# A nanobody against a reverse transcriptase domain-containing protein

A tryptophan, carried on a loop among several arginines, is the landmark of this site on the target, a reverse transcriptase domain-containing protein. The binder is a nanobody of 123 residues. All structures and outcomes here come from computed predictions of the interface, with no affinity measured.

Target sequence: MRYCDDFVVLSPTRQRAEQARELAAELLGELGMRLHPEKSGIVCLTRGGQGFDFLGFHHRKVESWKWRDRFYLQRWPSARALGVLRDKVRAATSRSRTERPVAAVVADLNPVLRGWAAYFRNGNSGQKFNAVDGYVHERLAIFASRKHGRAGRNWTTRYTYGWITRLGVYRLTGNVRRAAVHASR

Starting nanobody: QVQLQESGGGLVQAGSSLRLACAATGSDFIFASMGWYRQAPGKQRGMVAIILDDGGTNYADSVKGRFTISRDNAKNTVYLQMNSLKPEDTATYYCHAPDLDRVGPPPGEFGYWGQGTQVTVSS

Predicted starting complex, target first:
Amino acid sequence: MRYCDDFVVLSPTRQRAEQARELAAELLGELGMRLHPEKSGIVCLTRGGQGFDFLGFHHRKVESWKWRDRFYLQRWPSARALGVLRDKVRAATSRSRTERPVAAVVADLNPVLRGWAAYFRNGNSGQKFNAVDGYVHERLAIFASRKHGRAGRNWTTRYTYGWITRLGVYRLTGNVRRAAVHASR
Amino acid sequence: QVQLQESGGGLVQAGSSLRLACAATGSDFIFASMGWYRQAPGKQRGMVAIILDDGGTNYADSVKGRFTISRDNAKNTVYLQMNSLKPEDTATYYCHAPDLDRVGPPPGEFGYWGQGTQVTVSS
Repeated sequence: MRYCDDFVVLSPTRQRAEQARELAAELLGELGMRLHPEKSGIVCLTRGGQGFDFLGFHHRKVESWKWRDRFYLQRWPSARALGVLRDKVRAATSRSRTERPVAAVVADLNPVLRGWAAYFRNGNSGQKFNAVDGYVHERLAIFASRKHGRAGRNWTTRYTYGWITRLGVYRLTGNVRRAAVHASR
Repeated sequence: QVQLQESGGGLVQAGSSLRLACAATGSDFIFASMGWYRQAPGKQRGMVAIILDDGGTNYADSVKGRFTISRDNAKNTVYLQMNSLKPEDTATYYCHAPDLDRVGPPPGEFGYWGQGTQVTVSS
């Protein structure tokens, strides 16, 4: 028995969502496939509600700033996607690697950051991109501080925004396509 | 919005121990660093201990060997175990985490601060 790839069905009511799930299960069964019992579910998209994760994004209804009582489905990087990126950045800036030049660490990080940003830029990702930039800066500052002896030195007076800019670290802030990158093509 | 909540302060006699805790709420990020600072009346706020998300620590010379910082990343909480307390440890103790909405690590000038918890050590 096989499980299908990921998909989402949007329905106006829970009853219709349940009917869609039954139909999908029947159609997949004709192909020798089944819905994954632990990865399948029905989520009500209430105003300010829980939302759901799909393909690395968290999707949630958010009240329109401009149009009171209108809600739009927005998406941004999920907590899991952010955690995975943080783990990669932390590993690349590990205390066990302080013999490496900072420039080499930046060269390893930039493709990861660029690829991650390219995937997530077509969402409401601005706050998350800012947080990633801050985390990357802090980890690089910690790494550089360790190379020079003691943690706890004045990292913000030495490893400034100017310093990280001169290193050529890829920056996520400002690379979000907020309104235009629907896959509208 | 991130909020830091300190607890565990109090009035104790010299030689006693206290354990401070600081819980961060309102963020699904694990901070790269968190720390404890303290301020006695009429003095500037000074670093006591910093802990990194990889376990690295740094301590002020005045507390080395007596204080231990630790963290629980799953709870987004940092702790300060204070042993062999001295009257000169008397201060308001503040928890700090970096500002995730600003590029660059803040030096304790920017970021999130708790409201502070008082530690008083009598002779």

Numbering is sequential along each chain and follows no antibody scheme. The tryptophan is target W155, and at the start binder L52 rests against it and target I142. Also in CDR2, D53 and D54 form salt bridges with target arginines. From CDR1, D28 pairs with target K128 and S33 hydrogen bonds to target E138, while CDR3 lays P98 against E138 and V103 against target Y161. Each variant is made from the working design, the best one so far, and compared with it.

## CDR2 and the first half of CDR3

The first variant changes D to L at position 54 and P to K at position 98, and its predicted affinity is far lower than the starting design's. It cannot be placed on the target with confidence, so we have only the old contacts to read. Binder D54 forms salt bridges with target R139 and R146, which leucine cannot do, and lysine replaces a compact ring against target E138 with a long charged chain. Either substitution could be responsible, and neither is kept.

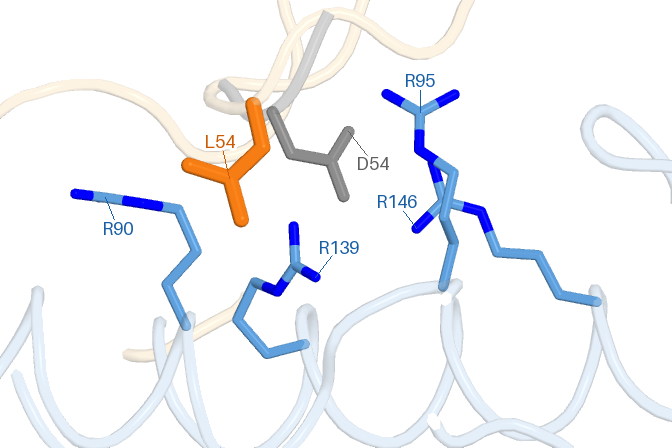
D to L at position 54, laid onto the earlier pose, with the old side chain gray, the new one orange and target R90, R95, R139 and R146 blue. The close-ups each come from a single predicted structure, whose polar contacts are dashed; the text goes by what most predictions agree on, which may be fewer bonds.

There is reason to expect that D to T at position 101 makes binding stronger. The aspartate has no steady partner, the threonine only grazes target N130, and binder P105 loses its packing against target H137, so the contacts hardly explain the gain. Perhaps an unpaired charge is costly this near the interface. T101 enters the working design.

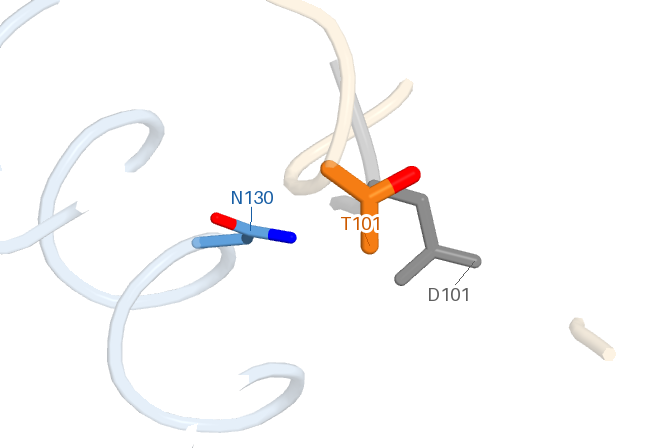
D to T at position 101, with target N130.

Changing P to R at position 98 is predicted to weaken binding greatly. An arginine near target E138 might look like a ready salt bridge, yet no reliable pose emerges. Both long, basic replacements here accompany large losses, which suggests that the position needs proline's compactness or its restraint on the CDR3 backbone. The proline stays.

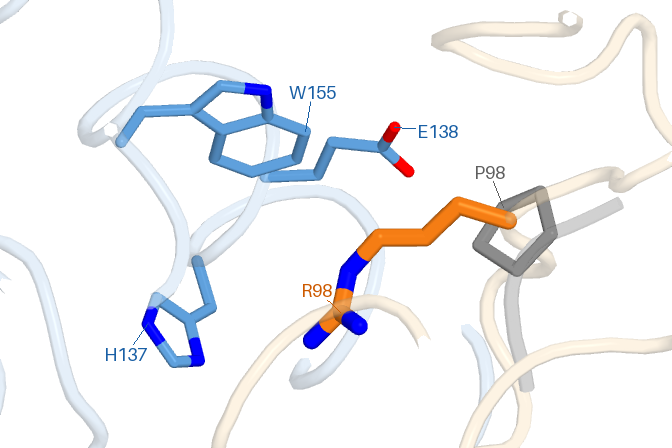
P to R at position 98, with target H137, E138 and W155.

## Nonpolar side chains across the three loops

F to I at position 31, compared with the working design, produces far looser modelled binding. The phenylalanine has no consistent contact with the target, and the variant has no dependable pose, so contacts offer no explanation. The ring may support the shape of CDR1 in a way that branched isoleucine cannot. F31 is retained.

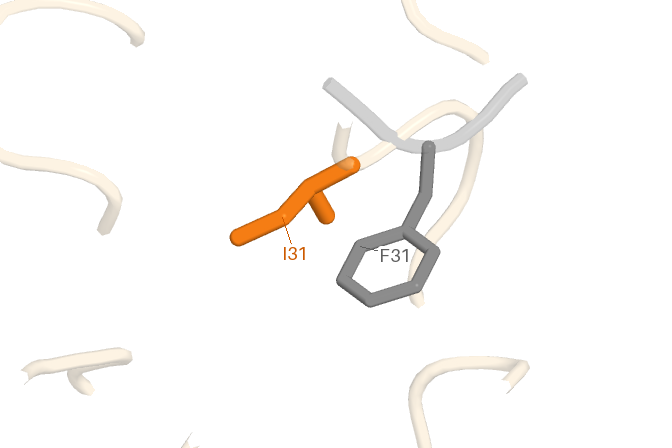
F to I at position 31, with no target residue near enough to draw.

With L to G at position 52, the binder's predicted hold on the target is much weaker. The leucine lies against target I142, whereas the glycine variant finds no convincing placement. Removing the side chain presumably uncovers that hydrophobic spot, and it may also loosen the backbone leading into binder D53 and D54. The substitution is dropped.

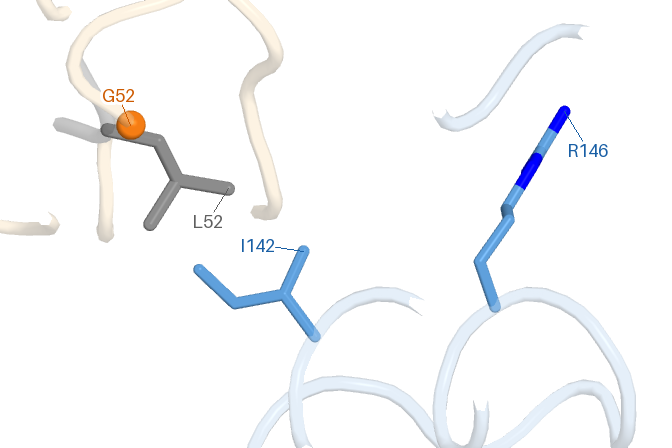
L to G at position 52, with target I142 and R146.

For L to F at position 52 together with P to A at position 107, predicted affinity is about the same. Phenylalanine still covers target I142 and also reaches R146, while alanine gives up the proline's faint touch on target T156. Binder N58 gains packing against target A151, but binder I30 and D53 lose theirs against target R86 and Y135, respectively. Position 52 seems to accept a larger hydrophobic group, although the substitutions could be offsetting each other. The working design is unchanged.

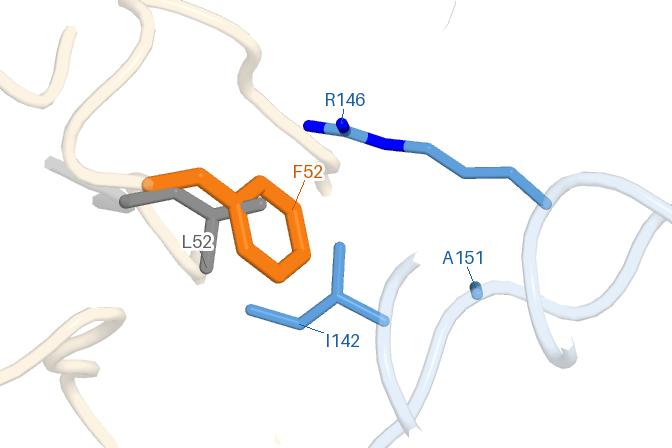
L to F at position 52, with target I142, R146 and A151.

We can expect P to N at position 106 to make binding weaker. The proline only brushes target T157, and the asparagine finds no lasting partner. Elsewhere binder I30 leaves target R86, while binder I50, N58 and P98 settle against target G152, A151 and W155, respectively. These changes do not readily account for a loss, which may instead reflect a more flexible CDR3. P106 remains.

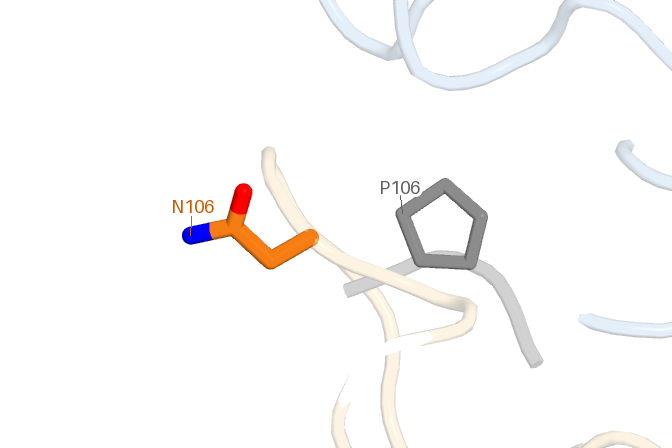
P to N at position 106, with the old binder laid onto the new pose and no target residue within drawing distance.

## The target's tryptophan loop and neighbouring helix

Substituting N to D at position 58 strengthens predicted binding. The asparagine merely skims target A151, G152 and R153, whereas the aspartate sits against A151 and hydrogen bonds to the backbone of G152. The nanobody shifts, so that its S33 and framework Y37 hydrogen bond to target R153 and its framework M47 meets A151. In exchange, CDR1 gives up the salt bridge to target K128 and packing against target R86 and E138. A carboxylate is a good hydrogen bond acceptor and suits these basic surroundings, and the closer fit to the loop apparently outweighs the losses. D58 is carried forward.

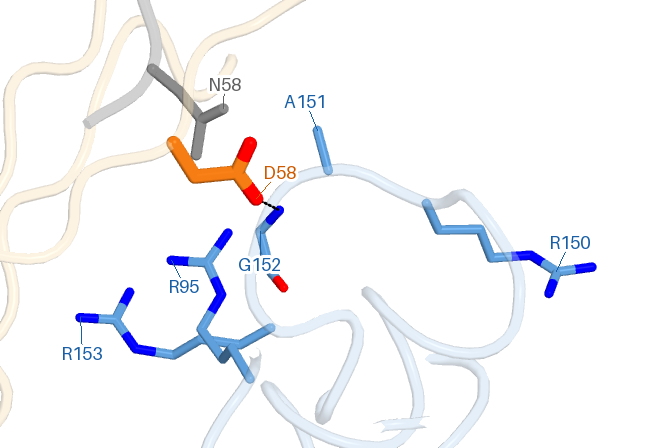
N to D at position 58, with target R95, R150, A151, G152 and R153.

Against this new working design, A to Y at position 32 gives much looser computed binding. Alanine's methyl group tucks against target Y135, but the tyrosine makes no stable contact, and binder P106 comes away from target H137 and W155. The likely reading is that a ring cannot fit where the methyl does. A32 stays.

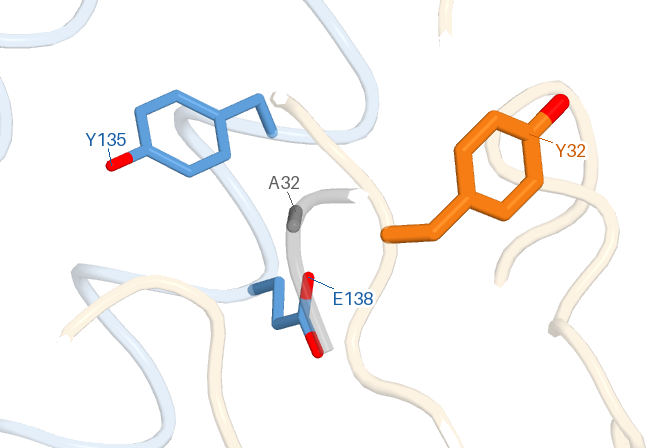
A to Y at position 32, with target Y135 and E138.

In the variant combining P to R at position 98 with V to P at position 103, the modelled grip is far weaker. In the working design, P98 rests on target W155 and V103 on target N130 and T173; the variant yields no trustworthy pose. Arginine at 98 has already been damaging alone and may suffice to explain this, so we learn little about position 103. Both substitutions are discarded.

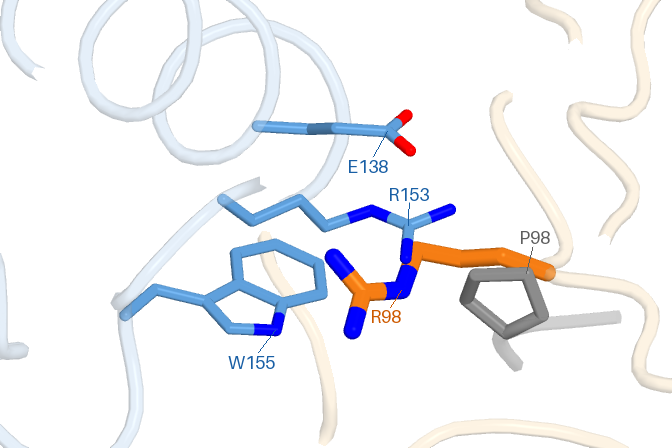
P to R at position 98, laid onto the earlier pose, with target E138, R153 and W155.

A variant with S to G at position 33 and L to V at position 52 has similar predicted affinity. Valine keeps the contact with target I142, consistent with a need for some hydrophobic side chain there. Glycine loses the serine's hydrogen bonds to target E138 and R153. As the binder moves, its Y37 and M47 release the target loop, but its D28 regains target K128 and its A32 engages E138. The exchange appears roughly even, and the working design keeps S33 and L52.

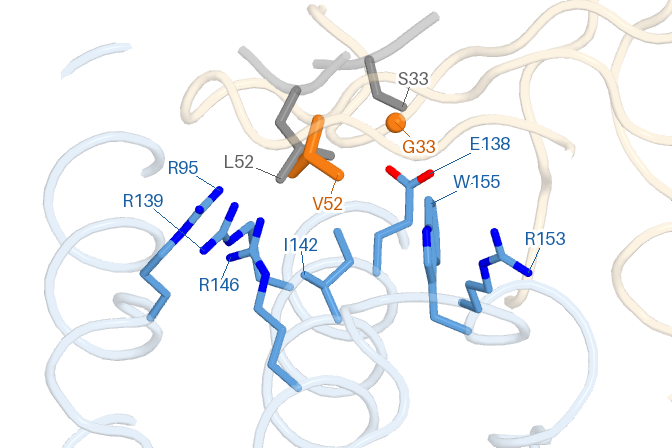
L to V at position 52 and S to G at position 33, with target R95, E138, R139, I142, R146, R153 and W155.

L to S at position 100 with P to L at position 106 is expected to make binding much weaker. Binder L100 lies over target G134 and Y135, where the glycine leaves room for a bulky neighbour. In a shifted pose, serine hydrogen bonds to the G134 backbone and touches target H137 and W155, the residues that position 106 now lets go. Binder S33 and Y37 also lose target R153. The cost cannot be divided between the substitutions, and neither is adopted.

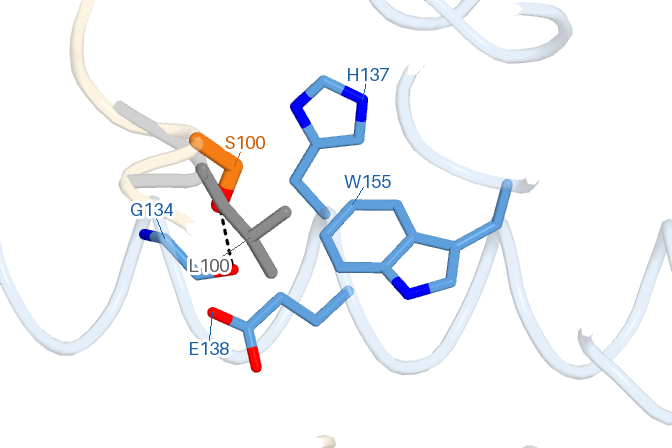
L to S at position 100, with the old binder laid onto the new pose beside target G134, H137, E138 and W155.

On its own, L to D at position 100 sharply weakens modelled binding. The leucine's packing against target G134 and Y135 gives way to a complex with no well-defined pose. Aspartate would put a charge against that largely nonpolar surface, close to the like charge of target E138, which plausibly explains the result. L100 is retained.

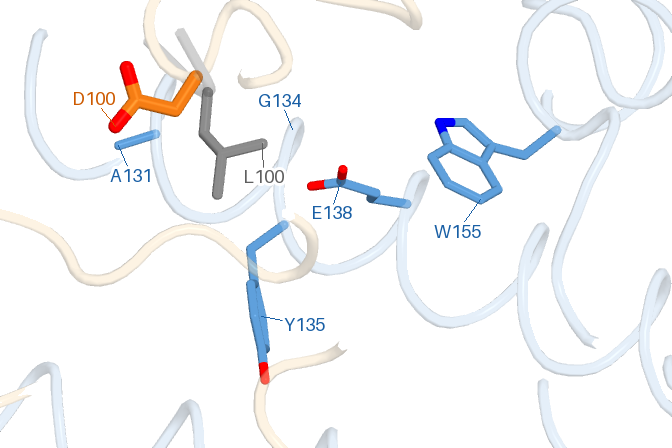
L to D at position 100, with target A131, G134, Y135, E138 and W155.

## The CDR2 and CDR3 flanks of the site

F to Y at position 29 with G to D at position 56 produces tighter predicted binding than the working design. Neither aromatic residue at 29 holds a steady target contact. The glycine at 56 scarcely reaches target R95, whereas the aspartate forms salt bridges with R95 and R146. Binder P106 loses its packing against target H137 and W155. The new charge pairing is the likelier source of the gain, though no variant separates the substitutions. Both join the working design.

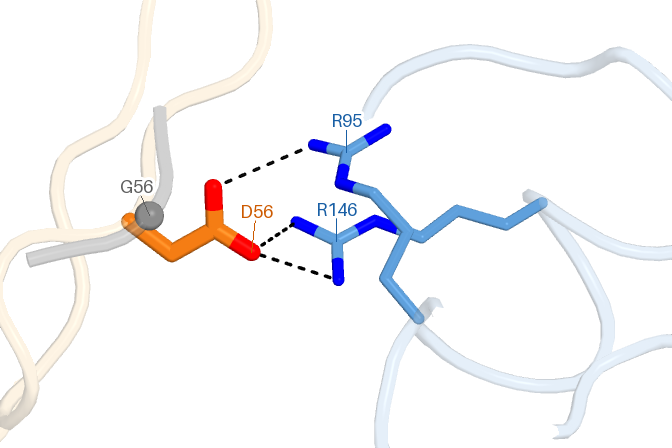
G to D at position 56, with target R95 and R146.

With D to Q at position 58 and L to T at position 100, the binder's computed hold is far weaker. By now D58 also forms salt bridges with target R95 and R146; neutral glutamine keeps the hydrogen bond to target G152 but loses those bridges. Threonine still touches target G134, without leucine's reach to Y135 and W155. The pose moves, restoring some CDR1 contacts while parting binder M47 from target A151 and binder P98 from W155. Lost charge and lost hydrophobic bulk may both contribute, and the variant is set aside.

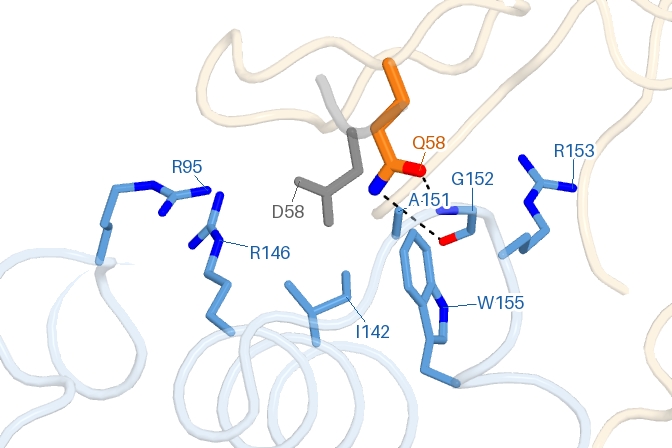
D to Q at position 58, with target R95, I142, R146, A151, G152, R153 and W155.

For V to P at position 103 alone, predicted affinity is much lower. Valine lies against target N130 and T173, while proline meets target Y161 in a displaced pose. Binder D28 recovers target K128, but binder S33 and Y37 lose target R153, and M47 leaves target A151. Proline probably redirects the CDR3 backbone, with effects across the interface. V103 stays.

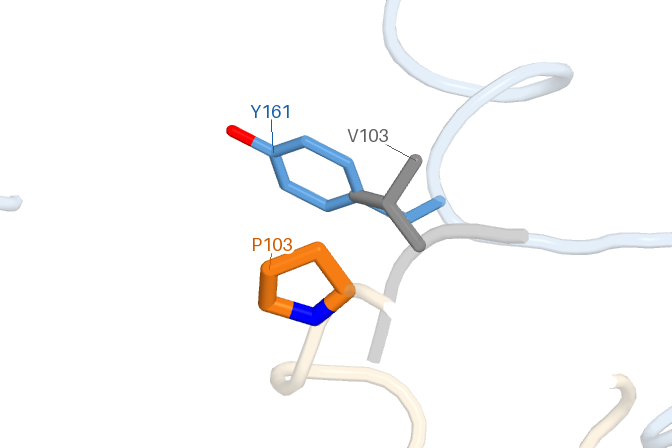
V to P at position 103, with the old binder laid onto the new pose beside target Y161.

## The whole interface

The best design overall carries F to Y at position 29, G to D at position 56, N to D at position 58 and D to T at position 101. It is predicted to bind far better than the start, and its interface is modelled with confidence.

Final nanobody: QVQLQESGGGLVQAGSSLRLACAATGSDYIFASMGWYRQAPGKQRGMVAIILDDGDTDYADSVKGRFTISRDNAKNTVYLQMNSLKPEDTATYYCHAPDLTRVGPPPGEFGYWGQGTQVTVSS

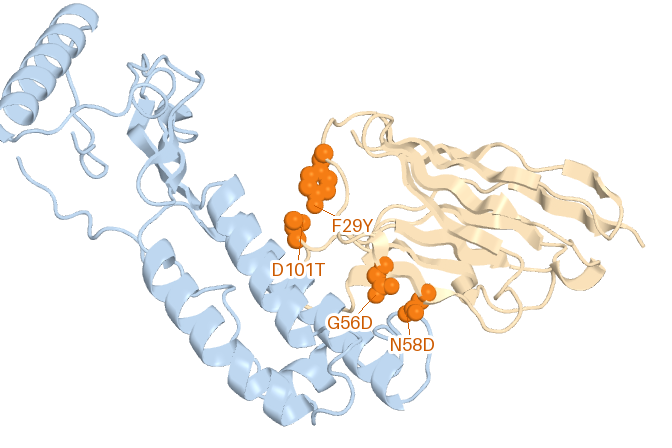
The final complex, with the target pale blue, the binder pale orange and the side chains that differ from the start as orange spheres.

The predictions favor an acidic CDR2, with binder D53 and D54 facing target R90 and R139, and binder D56 and D58 sharing target R95 and R146. They also favor a pose that holds the target loop, with binder S33 and Y37 on R153 and binder M47 on A151, although a variant lacking these contacts fares about as well when CDR1 gains others.

Alongside those charges, the preferred side chains are nonpolar. Binder position 52 needs a hydrophobic group on target I142, with valine and phenylalanine apparently tolerated in place of leucine. Leucine suits position 100, over target G134, Y135 and W155, as do a small alanine at 32, proline at 98 and valine at 103. Binder F31 and P106 are worth keeping despite their lack of steady contacts in the final complex.

The predictions argue against a long basic residue at binder position 98, a large ring at 32, glycine at 52 and proline at 103. Negative charge is favored where it faces the target's arginines, and is best avoided at binder positions 100 and 101.